Shaping a minibinder for a magnolia protein

The target is RGF1 INDUCIBLE TRANSCRIPTION FACTOR 1-like from Magnolia sinica, possibly a single domain of it: MHETARKNEKNIFCLDCYTSIYPHCLSLHRSHRLLQIRRYVYHDVIQLDDLEKLIDCNFVQSYTTNKAKVVFLNHRPQSRPFKSSGNSCYTCERSLQDPYIFCSLFCKVTTIN

The starting binder has 63 residues: PSVDELIKAIAKLLAQGKISSKEARRFVKLVIKRKRRRAQGNHNSSEEEEELFAILLALIAAQ

The two are predicted to dock like this:
């Protein structure tokens, strides 16, 4: 178990509070829906299989990694000006592929709830 | 129906080819906008938005 090494990081996302929490704060969120935050190429992600058990994931853009499909936890800065399909995230305006509406979990849950 | 149920129904219509990607996005945005207005106690919507919502419900019911 990697609990000691991870106590200094907010590596759990609480779907009921819309915030990342430390593992030592789990008791404050006992009845809440919690997700393991993982790291993917400099950004935090949630595994899609875990997320789908808890909420509707339609229209949230997912990405395939070597290990699994993931969604990004937060929106990411758009480093290049880009005009692609004309589709963008409802919440943060990041460019998206059709037919997606949200670029990240945070954008969806804060907009819909 | 709840927002989640409506979004699932829209995704199903899209997957079946009964609506386009553009139409699906328009319906999802409408459902979100309608929910946010109602949560704020604001029931002020255009006739066009209400007609579009009625079309969505009819498409779902035809399933």
């Amino acid at each position: 178990m990697h609990e000691t090494a991870r106590k200094n990081e907010k590596n759990i996302f609480c779907l009921d509070c819309y915030t990342s929490i430390y593992p030592h704060c789990l008791s404050l969120h006992r009845s809440h829906r919690l997700l393991q935050i993982r790291r993917y190429v400099y950004h935090d992600v949630i595994q899609l299989d875990d997320l789908e058990k808890l909420i509707d994931c339609n229209f949230v853009q997912s990405y395939t990694t070597n290990k699994a499909k993931v969604v990004f936890l937060n929106h990411r800065p758009q480093s290049r000006p880009f005009k692609s399909s004309g589709n963008s995230c409802y919440t943060c305006e990041r460019s998206l592929q059709d037919p997606y509406i949200f670029c990240s979990l945070f954008c969806k849950v804060t907009t819909i709830n | 129906p709840s927002v989640d149920e409506l979004i699932k129904a829209i995704a199903k219509l899209l997957a079946q080819g009964k609506i386009s990607s553009k139409e699906a996005r328009r319906f999802v945005k409408l459902v979100i906008k309608r929910k946010r207005r109602r949560a704020q106690g604001n029931h002020n919507s255009s006739e066009e938005e209400e007609e579009l919502f009625a079309i969505l419900l009819a498409l779902i019911a035809a399933q």

The site is mostly loops. It offers nonpolar surface at F59, Y90, P99, Y100, I101 and F102, and polar groups at D56, N58, N87, S88 and D98, with K108, T111 and I112 in helical structure. The binder's first helix lies along target D56 to F59, and its second reaches from D98 past Y90 to I112. Below, residues numbered up to 36 are the binder's, and those from 55 upward are the target's.

Every structure here, and every gain, loss or tie, is a computational estimate, not a measurement. Each mutant is compared with the template, the best design so far.

What comes of I7->L + K29->V, where I7 rests on the target's F59 and K29 on its Y90? Predicted affinity increases, and this mutant becomes the template. Both contacts persist, V3 reaches I112, and R25 gains a hydrogen bond to the S88 backbone while losing its salt bridge to D98. Valine may suit the aromatic ring better than lysine, but either substitution could be responsible.

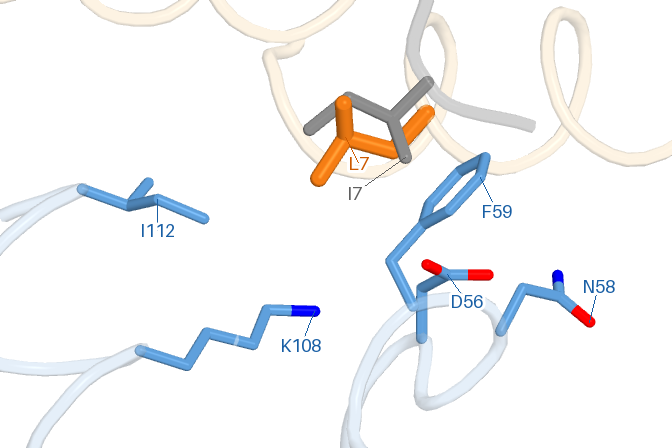
I7->L near target F59 and I112, with the old side chain gray, the new one orange and target residues blue. Each close-up shows one of several predicted models, with close polar atoms joined by dashes; the text follows the consensus of the predictions, so the two can differ.

D4 lies against target D56, and V28 against F59 and I101. How does D4->Q + V28->G fare? The modelled interface is about as good as before. Q4 stays on D56 and G28 only grazes I101, while S21 and R25 gain contact with P99, perhaps compensating for the missing valine.

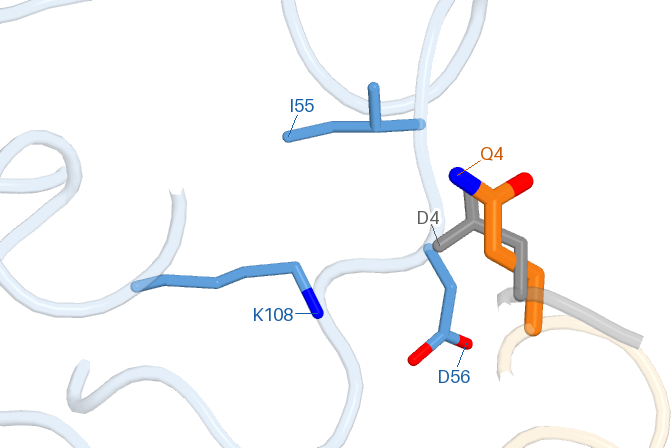
D4->Q beside target D56 and K108.

What about L7->I + A11->H, with L7 on target F59 and A11 on N58 and F59? Predicted binding holds level. H11 hydrogen-bonds to N58 and I7 adds I112, but extra contacts bring no clear advantage.

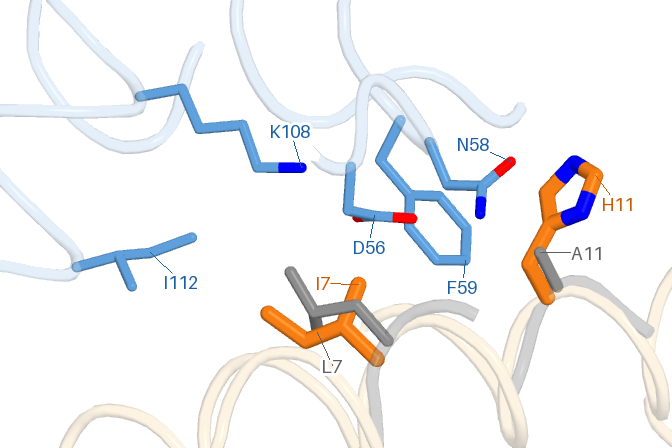
L7->I + A11->H with target N58, F59 and I112.

V3, I10 and L14 touch target I112, F59 and P99 respectively, while R25 hydrogen-bonds to N87 and the S88 backbone. What follows from V3->S + I10->Y + L14->K + R25->H? Predicted affinity decreases sharply. No reliable placement emerges, so new contacts cannot be read. Putting polar groups at several nonpolar contacts while shortening the arginine is a plausible cause.

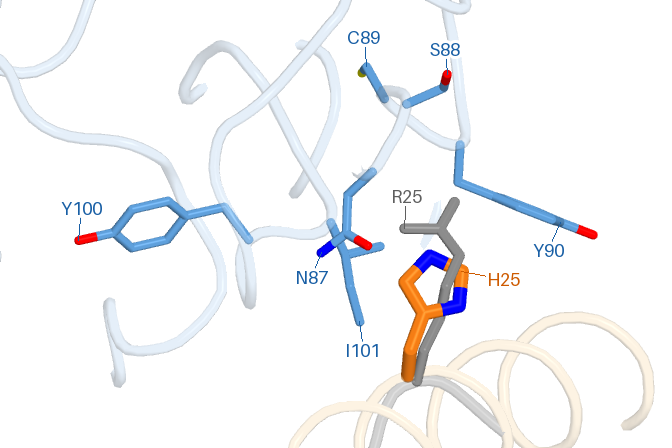
R25->H near target N87, S88 and I101.

Now take K8->F + R25->F + K35->R + R36->H. K8 skims target D56 and N58, R25 has its hydrogen bonds, K35 bonds to the I112 backbone, and R36 brushes T111. Which way does it go? The modelled interface deteriorates badly. H36 gains a bond to the T111 backbone, but F25 and R35 lose those of their predecessors, which may cost more.

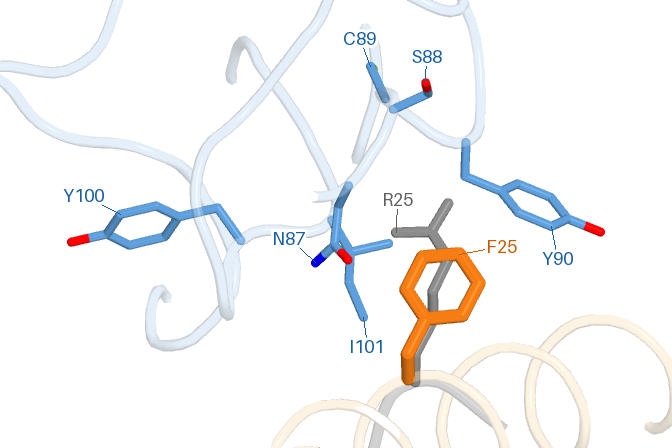
R25->F among target N87, S88 and I101.

How about D4->E + K8->Y + S21->H + R25->L, where D4 and K8 sit by target D56, S21 meets D98, and R25 bonds to N87 and S88? This is predicted to diminish binding greatly. E4 forms a salt bridge with K108 and H21 meets P99, but L25 keeps only I101, and L7 leaves F59. The lost hydrogen bonds and packing probably outweigh the new ion pair.

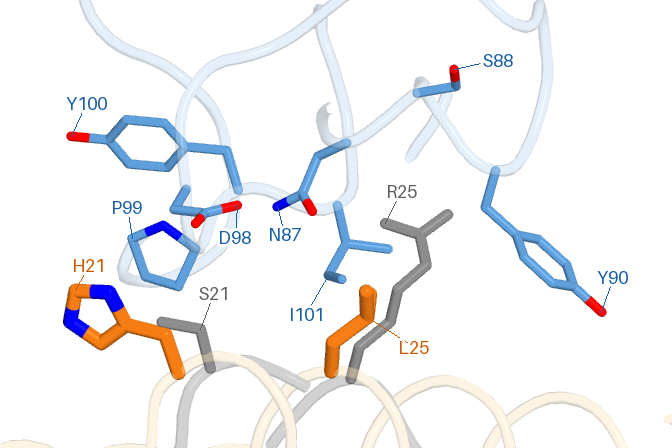
R25->L + S21->H near target N87, D98, P99 and I101.

V28 touches target F59 and I101, V29 touches Y90, I32 meets Y90 and F102, and R36 grazes T111. What does V28->L + V29->I + I32->Y + R36->T do? Predicted affinity decreases steeply, and the binder has no dependable pose. Three side chains grow together on one helix face, so crowding is a reasonable guess.

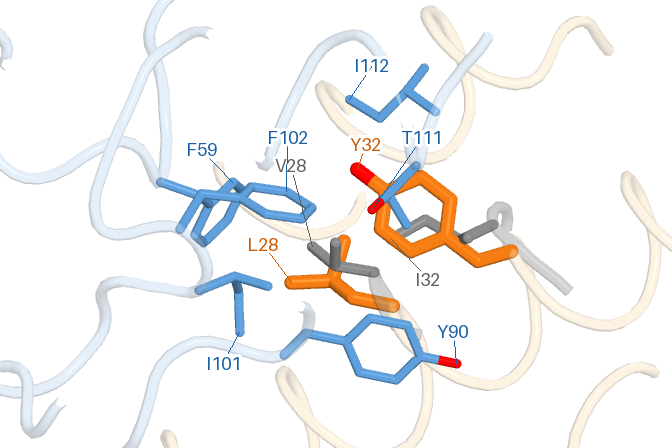
I32->Y + V28->L with target F59, Y90, I101 and F102.

And D4->Q + S21->A, at the contacts with target D56 and D98? Predicted affinity is essentially unchanged. Q4 makes only glancing contacts, while A21 touches both D98 and P99. The serine hydroxyl appears dispensable.

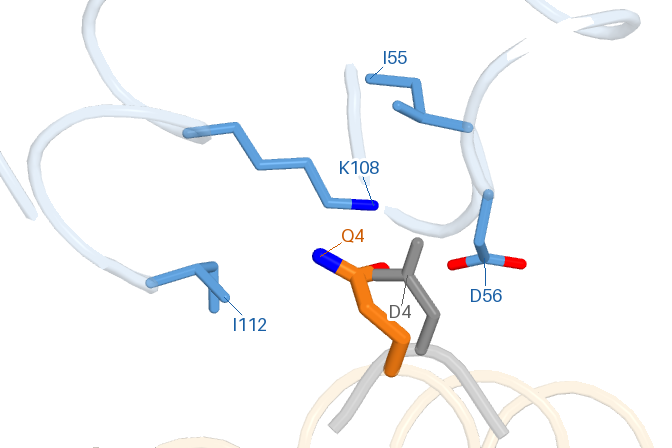
D4->Q near target D56, K108 and I112.

V29 and I32 share target Y90, I32 also meets F102, V31 has no lasting contact, and R36 skims T111. What happens with V29->K + V31->I + I32->L + R36->K? The modelled interface deteriorates. K29 and L32 keep their partners, L32 adds I112, and K36 loses touch. R25 trades its S88 bond for the D98 salt bridge, as in the starting design, which also had K29. That hints that position 29 influences how the arginine sits.

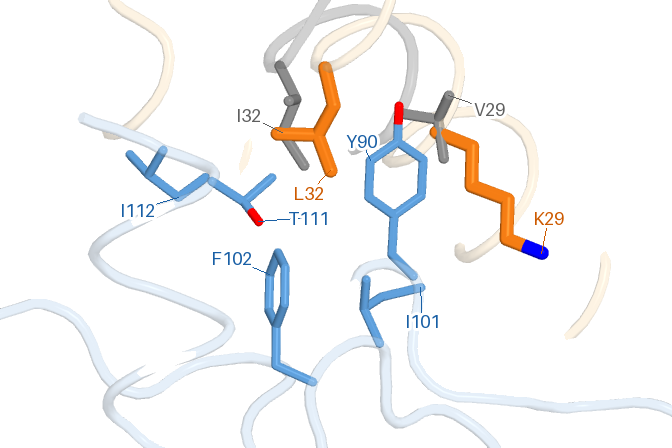
I32->L + V29->K against target Y90, F102 and I112.

Consider L14->F + S21->A + V28->G + K35->H. The old residues meet target P99, D98, the F59 and I101 pair, and the I112 backbone, respectively. What is the result? It is predicted to boost binding, and this mutant becomes the template. F14 and A21 lie on P99, H35 both bonds to and rests against I112, and R25 adds a bond to the Y100 backbone. Small residues at 21 and 28 may let the helix settle closer. Each appeared earlier in a neutral mutant, however, and no single substitution can take the credit.

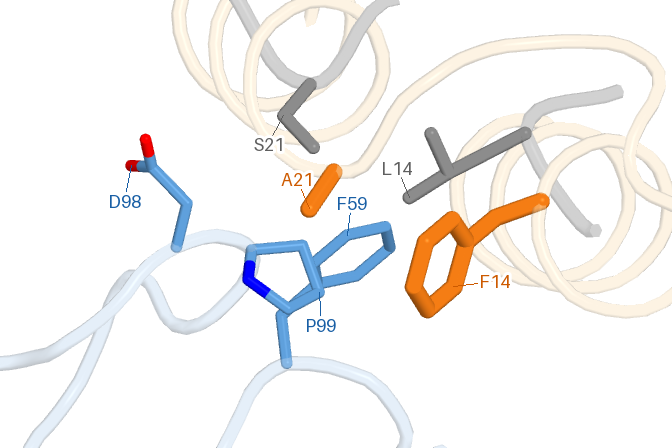
S21->A + L14->F around target F59, D98 and P99.

A21 now lies on target D98 and P99, and R25 bonds to N87 and the backbones of S88 and Y100. Where does A21->M + R25->Y lead? Predicted affinity decreases. Y25 makes broad contact without those hydrogen bonds, M21 and F14 are off P99, and A11 leaves F59. The added bulk may push the helices away.

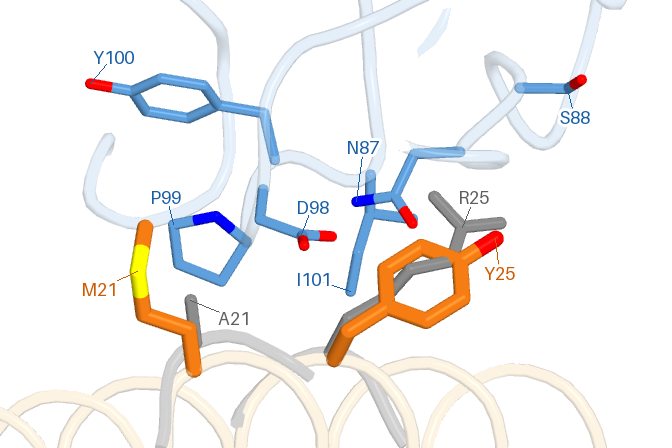
R25->Y + A21->M near target N87, D98, P99 and Y100.

What of F14->L + G28->W, with F14 on target P99 and G28 just reaching I101? The modelled interface deteriorates severely. L14 keeps P99 and W28 contacts F59 and I101, but L7, R25 and V29 each lose a contact. Since earlier templates carried L14, tryptophan acting as a wedge is the likelier explanation.

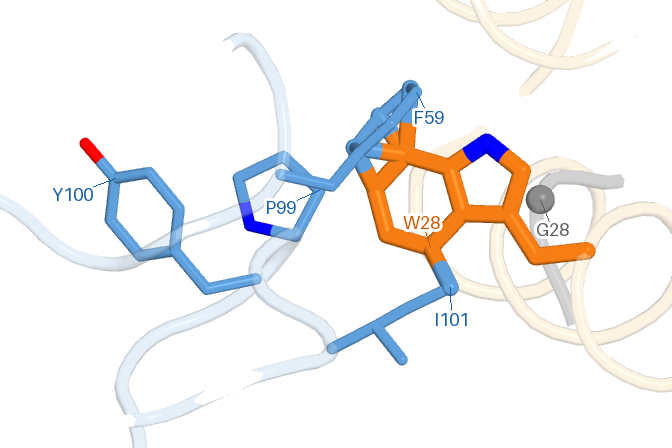
G28->W beside target F59 and I101.

D4 pairs with target K108 while close to the like-charged D56, L7 and A11 flank F59, and R25 holds its hydrogen bonds. How does D4->Y + L7->W + A11->Y + R25->V turn out? Predicted affinity decreases by a wide margin. W7 reaches F59, F102, K108 and I112, yet the salt bridge and the bonds at 25 vanish, and A21, V29 and R36 lose contacts. Three new rings may displace the second helix.

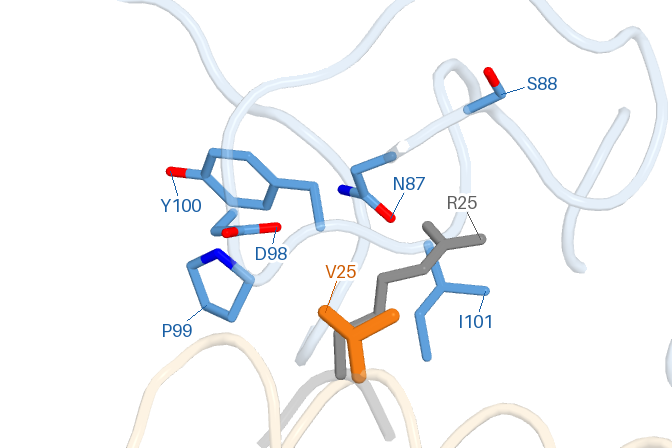
R25->V near target N87, P99 and Y100.

A24 lightly touches target F59 and P99, next to the hydrogen-bonding R25. What does A24->M + R25->M bring? It is predicted to diminish binding strongly. M24 presses on F59 and P99, M25 retains only P99, and A11, F14 and A21 lose contacts. Crowding and lost hydrogen bonds could both contribute.

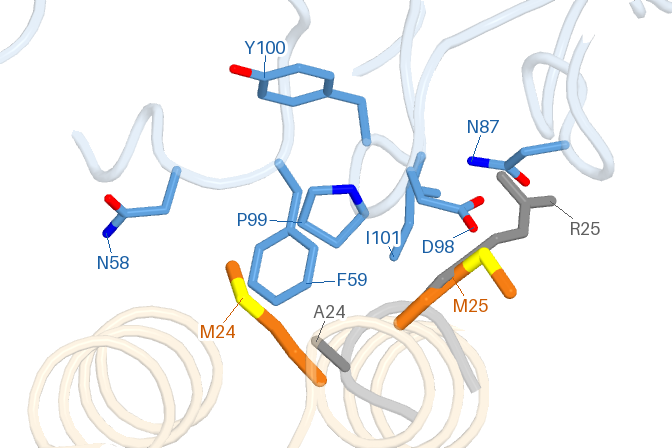
R25->M + A24->M with target F59, N87 and P99.

Then what about D4->Y + R25->N, where D4 pairs with target K108 and R25 bonds to N87, S88 and Y100? The modelled interface neither improves nor deteriorates appreciably. Y4 meets I112 and bonds to N113, while N25 preserves the bonds to N87 and the Y100 backbone. This suggests that hydrogen bonding matters more than charge at 25, although Y4 may be compensating.

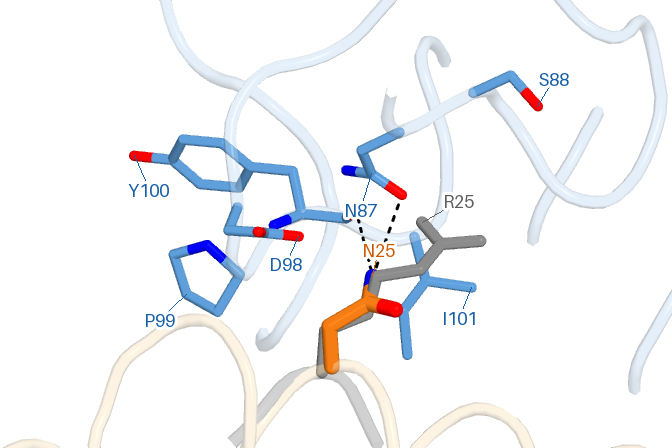
R25->N facing target N87, P99 and Y100.

K8, K22 and A24 make only faint contacts, with target D56 and N58, D98, and F59 and P99 respectively, while R36 lies on Y90 and T111. What follows from K8->G + K22->L + A24->V + R36->Q? Predicted affinity decreases markedly. V24 meets F59 and P99 and Q36 bonds to Y90, but A21 and R25 come off P99, and V29 off I101. Position 24 may lack room, and glycine may weaken the first helix.

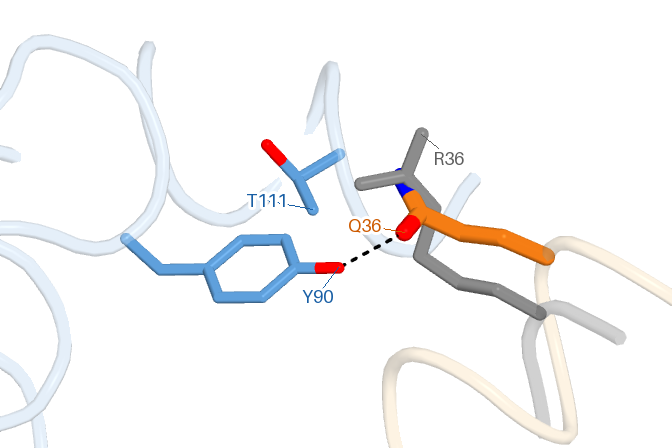
R36->Q near target Y90 and T111.

How does I10->T + K22->Y compare, given that I10 touches target F59 and K22 skims D98? Predicted binding stays about the same. T10 keeps F59 and Y22 remains marginal, so both positions seem fairly forgiving.

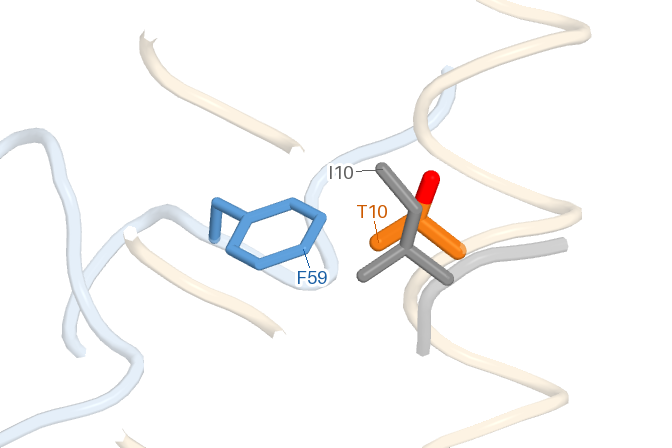
I10->T next to target F59.

A21 meets target D98 and P99, R25 makes its hydrogen bonds, I32 nestles among Y90, I101, F102 and I112, and H35 bonds to the I112 backbone. What comes of A21->V + R25->Y + I32->L + H35->W? The modelled interface deteriorates greatly. L32 keeps its partners, but Y25 and W35 make contact without hydrogen bonds, and neither V21 nor F14 reaches P99. Larger nonpolar surfaces again seem a poor exchange for polar anchors.

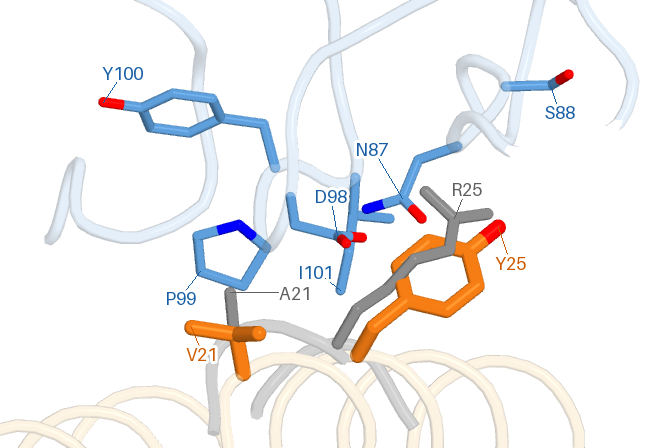
R25->Y + A21->V around target N87, D98, P99 and Y100.

The best design overall carries I7->L + L14->F + S21->A + V28->G + K29->V + K35->H. Its interface is confidently modelled, and its predicted binding is far better than at the start: PSVDELLKAIAKLFAQGKISAKEARRFGVLVIKRHRRRAQGNHNSSEEEEELFAILLALIAAQ

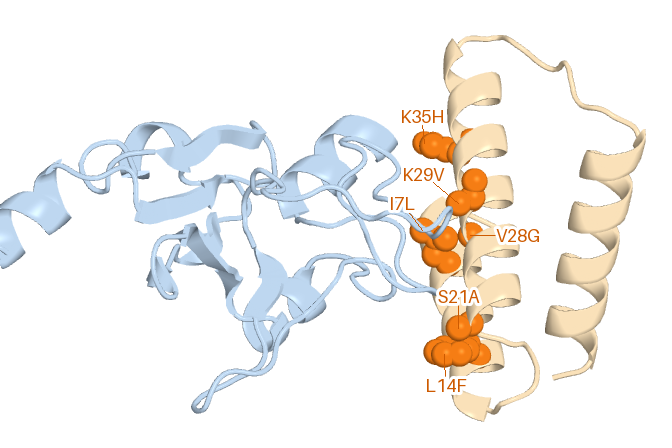
The whole final complex, with the target pale blue, the binder pale orange and side chains that differ from the start as orange spheres.

What does this target want? The predictions favor modest nonpolar side chains at binder positions 7, 10 and 11 around target F59, phenylalanine at 14 on P99, and valine at 29 with isoleucine at 32 against Y90 and I101. They favor hydrogen-bond donors at 25, where arginine or asparagine reaches N87 and the Y100 backbone, and at 35, where histidine meets the I112 backbone. Positions 21, 24 and 28 seem best kept small, while 4, 10 and 22 allow some variety. The predictions argue against adding bulk between the second helix and the target, and against trading the polar anchors for nonpolar contact. Because substitutions always came in groups, these preferences remain inferences.